Designing a minibinder for an Hpt domain from Sunxiuqinia elliptica

The target is an Hpt (histidine phosphotransfer) domain-containing protein from Sunxiuqinia elliptica, and the sequence used may be just one domain of it. The site is a mostly helical surface of hydrophobic side chains bordered by polar and charged ones.

Target sequence: MSNKKNITSYSLKTVRAFAQDDEQSLRLILQSFVSSSQENLQRLKHDLKEGDSDELAELAHKMLAMFRQLEADEIVQLLKQLEEKNTPFEQREARAQQVIPLIEQLLQEIKTSYQLH

Starting binder, 73 residues: NLTKEERKEKILKKAAEMFDELLDKAEEKGDYEKMEKIEDLAEMFLELLENFFDKMSDKMFEKLLENMIKYVQ

Structure prediction before any mutation:
Amino acid sequence: MSNKKNITSYSLKTVRAFAQDDEQSLRLILQSFVSSSQENLQRLKHDLKEGDSDELAELAHKMLAMFRQLEADEIVQLLKQLEEKNTPFEQREARAQQVIPLIEQLLQEIKTSYQLH
Amino acid sequence: NLTKEERKEKILKKAAEMFDELLDKAEEKGDYEKMEKIEDLAEMFLELLENFFDKMSDKMFEKLLENMIKYVQ
């Protein structure tokens, strides 16, 4: 019985449209997304630890472009809150702690579904 | 005989021209939601190019660019 039905929703409809029936292109696009997102997660954790408010906002902005293409609405909304420089850093830190596990879970699901690294 | 960096720069320049044209058209119509979508796609294309230029052919990147442009139109 799966209590994991609360994983963040996403859709590959847009990415599949970019790949246009080419499974090799789809796998390469998804591998690029996974690799970039894993790197960006490490940077996100570093920026939080260092308290780098401007770097955090810039990184959230970069990540938004990618996660919007996956229609990952919950992740997108949390990243928008991280992008908000006028929000106190403590509040943005709390949102980052919420979004990190969601991104990790989504990346793991994509990696498993397409046997990616 | 073009270097790897010169080939990558040519693809980037073509993409910039195409996305800039779409942005200009959306701005003329005041369609700021579409401008955001175009900017998102441009960012995604840059990330794919930067990370995977060595793993995808130039023709595949050009096809990907065409598909992204068509999708946002």

Every structure here is a prediction, and effects on binding are computed from those structures rather than measured.

The binder's second helix lies across target Phe18, Leu28, Ile29, Ala65 and Met66, with acidic side chains reaching target Lys62 and Arg68. Its third helix gathers around target Phe18. Each variant makes one swap in the reference, the best design so far, and is compared with it.

Swapping binder Asn51 to Lys leaves the ranking about the same. In the second helix, Asn only grazes target Ser32 and Ser36, whereas Lys rests on Ser36 and forms a salt bridge with target Glu39. Water competes for exposed charges, which may explain the lack of gain.

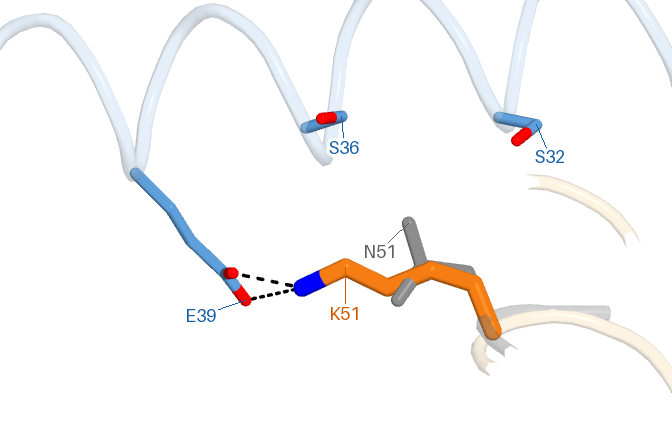
Asn51 to Lys by target Ser32, Ser36 and Glu39, with the old side chain gray, the new one orange and target residues blue. Here and below, any dashes link polar atoms that lie close in one sampled model; the description keeps to bonds found in a majority of the models.

Binder Asn51 to Thr also ranks level with the reference. The short, branched Thr settles against target Ser32, a small contact that apparently counts for little.

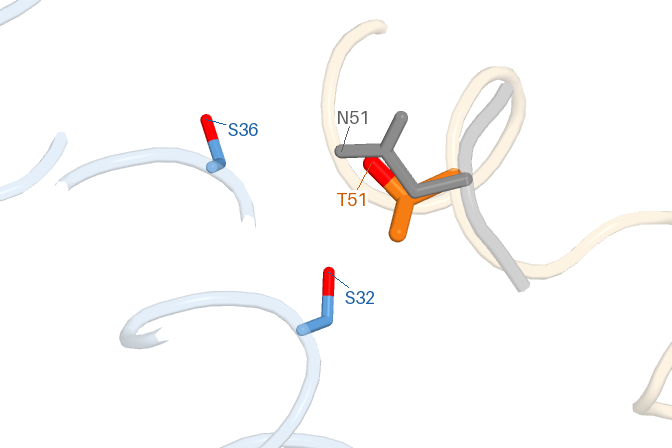
Asn51 to Thr by target Ser32 and Ser36.

Binder Phe52 to Tyr makes no clear difference to predicted binding. Near the end of the second helix, Phe lies against target Leu28, Gln31 and Ser32. Tyr keeps the last two and hydrogen bonds to target Ser35 but leaves Leu28, so the gain and loss may cancel.

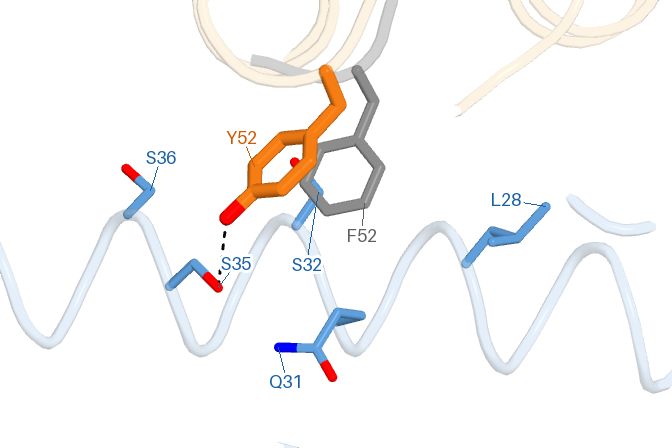
Phe52 to Tyr by target Leu28, Gln31, Ser32 and Ser35.

With binder Asn51 to Tyr, the ranking holds steady. Tyr leans on target Ser36 and hydrogen bonds to Glu39. Three quite different replacements now match Asn, suggesting that this position asks little of its side chain.

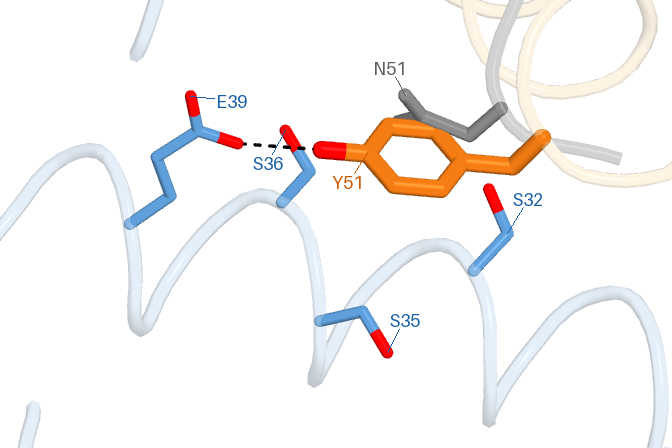
Asn51 to Tyr by target Ser32, Ser36 and Glu39.

Binder Lys55 to Arg has no appreciable predicted effect. The position is in the loop between the second and third helices, and neither positively charged side chain keeps a lasting contact with the target.

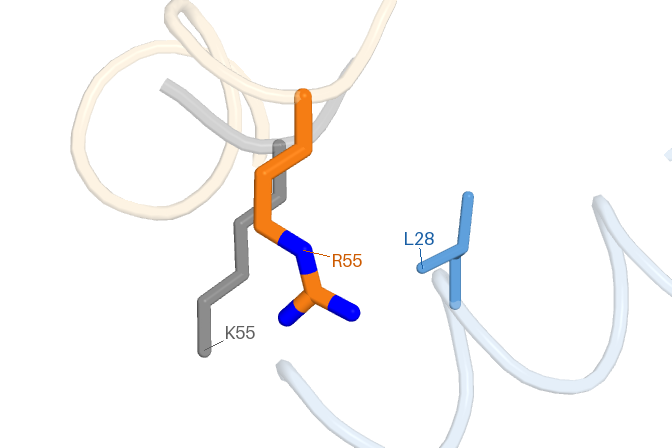
Lys55 to Arg near target Leu28.

The variant with binder Lys63 to Arg ranks much like the reference. From the third helix, Lys merely brushes target Gln20, while Arg forms a salt bridge with target Asp22. That partner sits in a loop, where a charge pair may be too mobile to help.

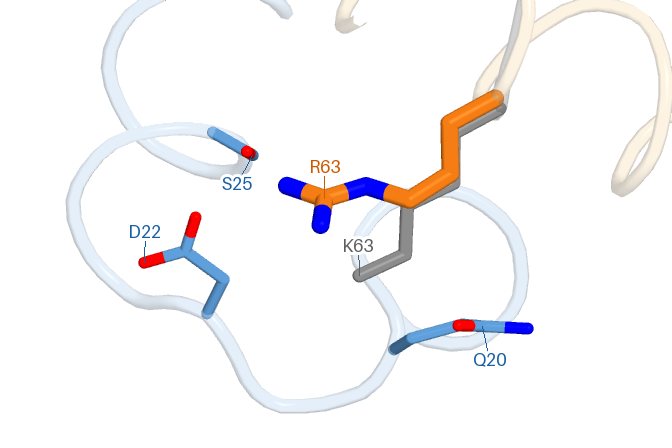
Lys63 to Arg by target Gln20, Asp22 and Ser25.

Binder Glu47 to Ala leaves predicted binding essentially unchanged. Glu, in the second helix, hydrogen bonds to target Ser36, pairs with Lys62 and lies against Met66. Ala gives these up and only skims target Ser32 and Met66. Perhaps the polar bonds just repay the cost of drawing a carboxylate out of water.

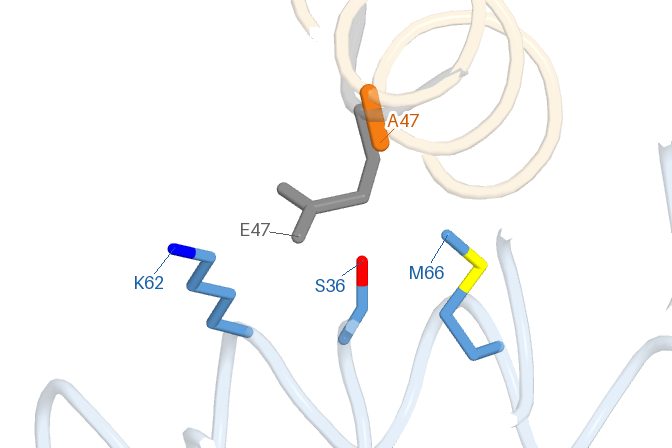
Glu47 to Ala by target Ser36, Lys62 and Met66.

For binder Glu47 to Gln, the result is again a tie. The neutral amide hydrogen bonds to the backbone of target Lys62, and the side chain rests on Lys62 and Met66. As with Ala, the negative charge looks dispensable.

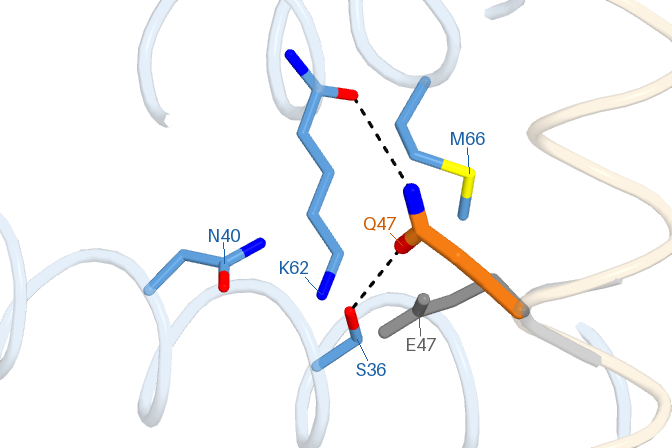
Glu47 to Gln by target Ser36, Lys62 and Met66.

Binder Glu36 to Asp ranks neither better nor worse. Early in the second helix, Glu lies along target Arg68 and forms a salt bridge with it. Asp, one carbon shorter, loses steady contact. Binder Asp40 also pairs with Arg68 in the reference and may be enough alone.

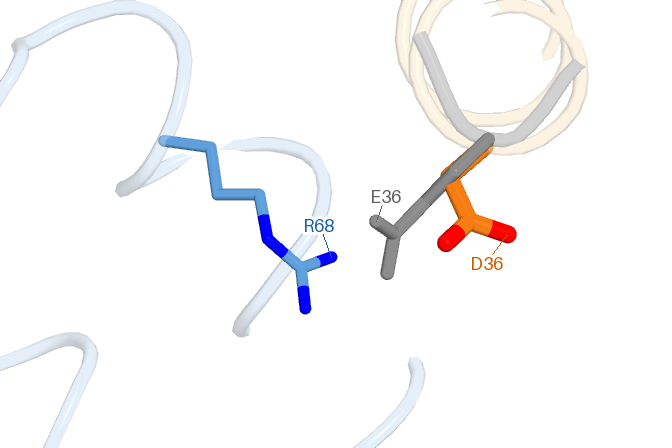
Glu36 to Asp near target Arg68.

Swapping binder Glu36 to Ile hardly moves the ranking. Ile has no charge and makes only glancing contact with target Arg68, which supports the view that this salt bridge is optional.

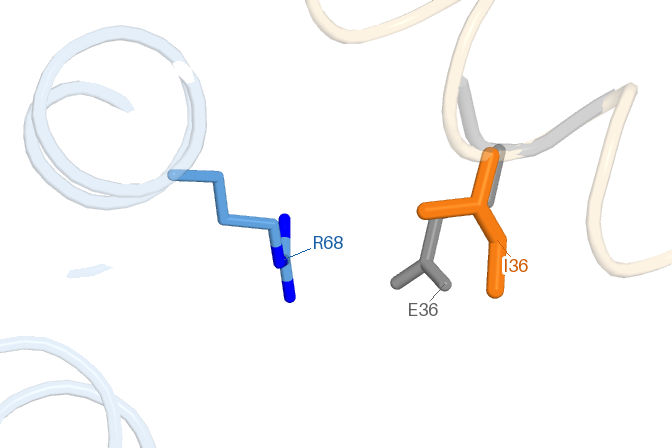
Glu36 to Ile near target Arg68.

Binder Tyr71 to Leu comes out even with the reference. At the end of the third helix, Tyr hydrogen bonds to target Thr14 and covers Thr14, Ala17 and Phe18. Leu retains only Ala17 and Phe18, so that hydrophobic contact may be the useful part.

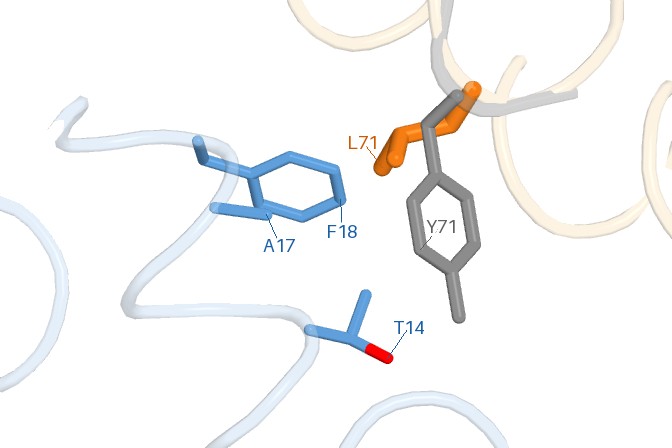
Tyr71 to Leu by target Thr14, Ala17 and Phe18.

Predicted binding stays about level with binder Asn67 to Tyr. Asn, in the third helix, touches target Phe18 and Gln20 and hydrogen bonds to Gln20 and the Phe18 backbone. Tyr loses those bonds but spreads over Phe18, Ala19 and Gln20, plausibly an even trade. The starting design remains the reference.

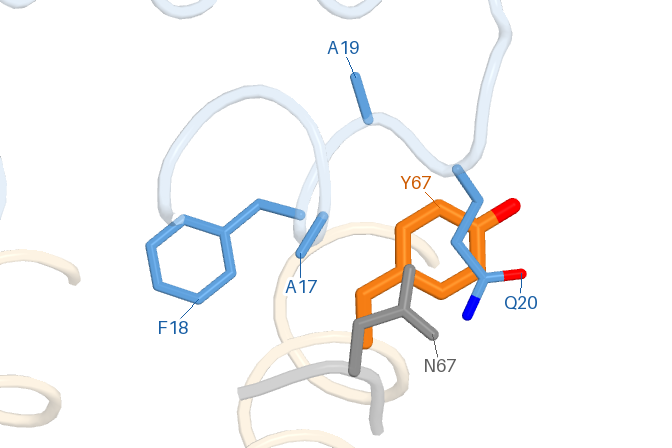
Asn67 to Tyr by target Phe18, Ala19 and Gln20.

Binder Phe52 to Leu ranks far better and becomes the reference. Leu keeps the contacts with target Leu28 and Ser32 and exchanges polar Gln31 for hydrophobic Ile29. Nearby, binder Asn51 gains a hydrogen bond to target Ser36 and binder Lys55 comes to rest on target Leu28, while binder Glu47 loses its salt bridge with target Lys62. A compact, branched side chain probably fits this patch more snugly than the ring of Phe or Tyr, letting its neighbors settle against the target too.

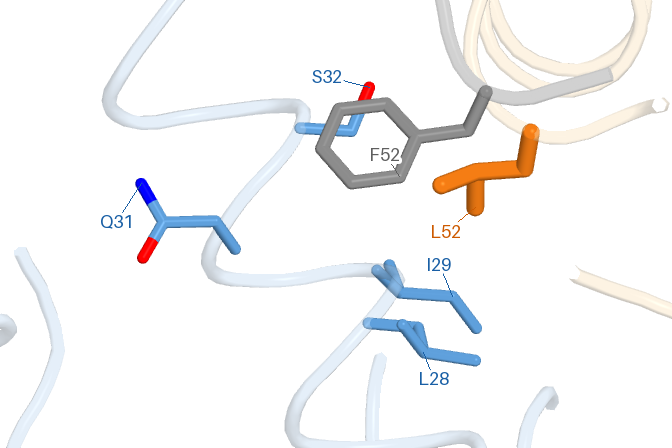
Phe52 to Leu by target Leu28, Ile29, Gln31 and Ser32.

Binder Lys63 to Arg, now made alongside Leu52, ranks about the same as the new reference. Both side chains only brush target Gln20. The earlier salt bridge with target Asp22 does not reappear, suggesting it is not a dependable contact.

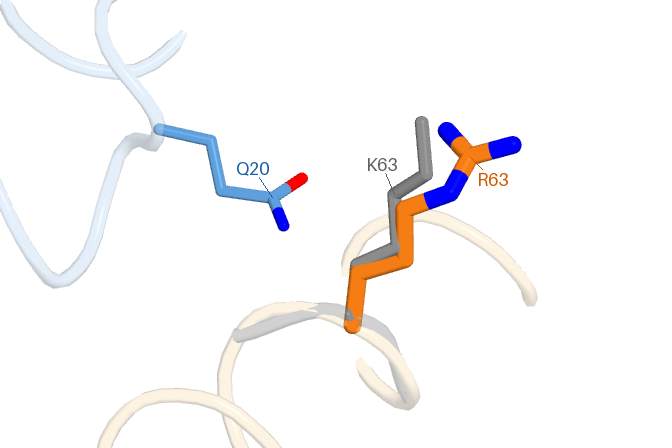
Lys63 to Arg near target Gln20.

Binder Lys63 to Leu brings no real change in rank. Even the faint touch on target Gln20 goes, along with the charge, so this position seems to contribute little to the interface.

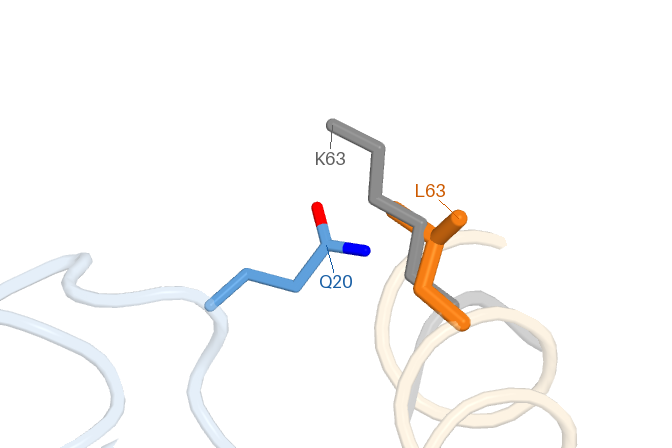
Lys63 to Leu near target Gln20.

Binder Met60 to Leu is predicted to diminish binding, and the reference keeps Met. In the third helix, Met lightly touches target Asp22 and Ser25, and Leu grazes only Ser25. Such faint contacts do not explain the drop, though the flexible, unbranched Met may fit the binder's own packing better.

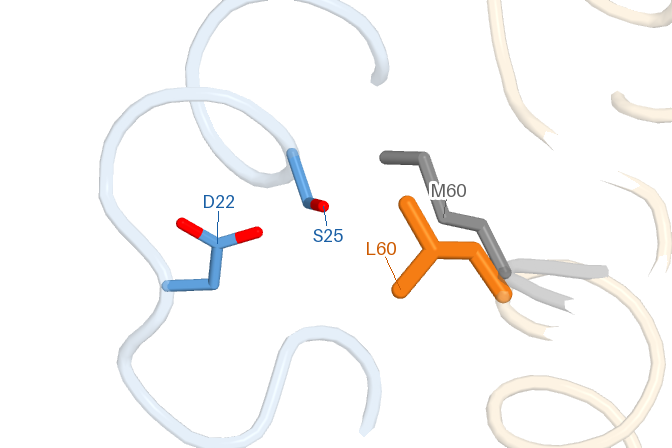
Met60 to Leu near target Asp22 and Ser25.

Swapping binder Glu43 to Lys is predicted to be about neutral. Both side chains lie against target Ala65 from the second helix, and Lys adds a hydrogen bond to target His61. Tolerance of a charge reversal suggests that the sign of the charge matters little here.

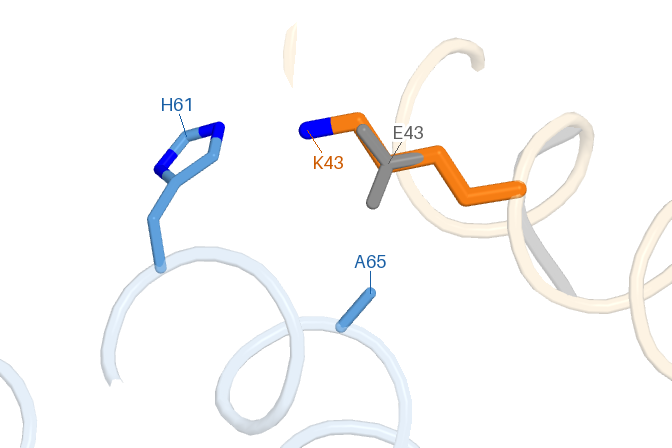
Glu43 to Lys by target His61 and Ala65.

Binder Met44 to Phe is predicted to boost binding and is carried forward. From the middle of the second helix, Phe meets the same target residues as Met: Phe18, Met66 and Gln69. Binder Asp40 also now packs against target Arg68. With the partners at position 44 unchanged, the likely advantage is a larger, stiffer side chain that fills this hydrophobic space more fully.

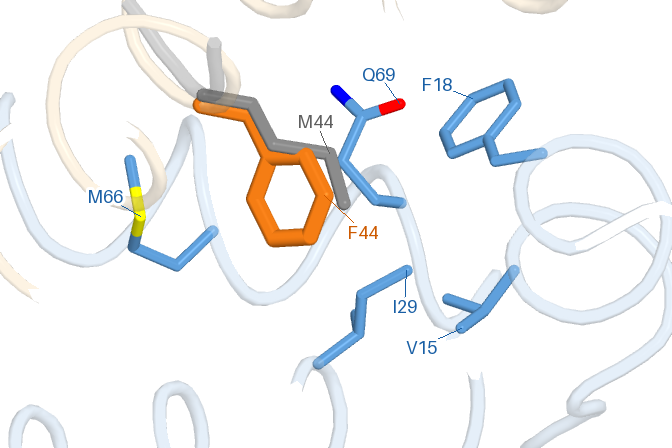
Met44 to Phe by target Phe18, Ile29, Met66 and Gln69.

The best design overall combines Phe52 to Leu with Met44 to Phe. It ranks far better than the start, and its interface is predicted with confidence.

Final binder: NLTKEERKEKILKKAAEMFDELLDKAEEKGDYEKMEKIEDLAEFFLELLENLFDKMSDKMFEKLLENMIKYVQ

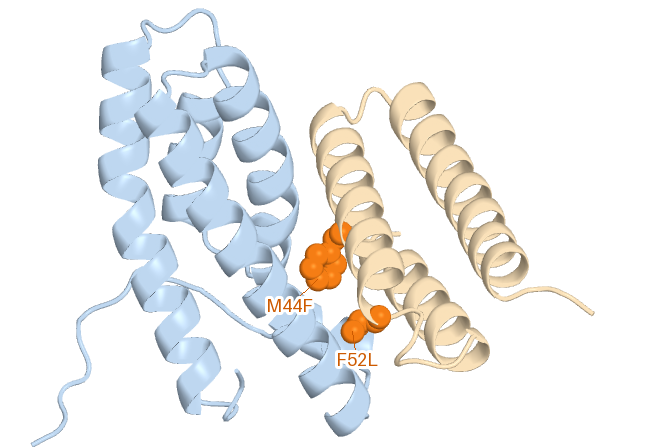
The final complex, with the target pale blue, the binder pale orange and the side chains that differ from the start as orange spheres.

For this target, the predictions favor well-fitted hydrophobic side chains at two binder positions: an aromatic Phe at 44, against target Phe18 and Met66, and a compact Leu at 52, by target Leu28. Binder Leu41, Leu64 and Met68 also surround target Phe18, Leu48 covers target Ile29, and Asp40 pairs with target Arg68, though none of these is tested by a swap. Binder position 71 accepts Tyr or Leu against target Phe18, and position 67 accepts Asn or Tyr.

The predictions argue against an aromatic ring at binder position 52 and against Leu in place of Met60. Binder positions 36, 43, 47, 51, 55 and 63 tolerate every swap tried, and new salt bridges or hydrogen bonds there bring no clear predicted gain, so the shape of the hydrophobic contacts appears to deserve attention first.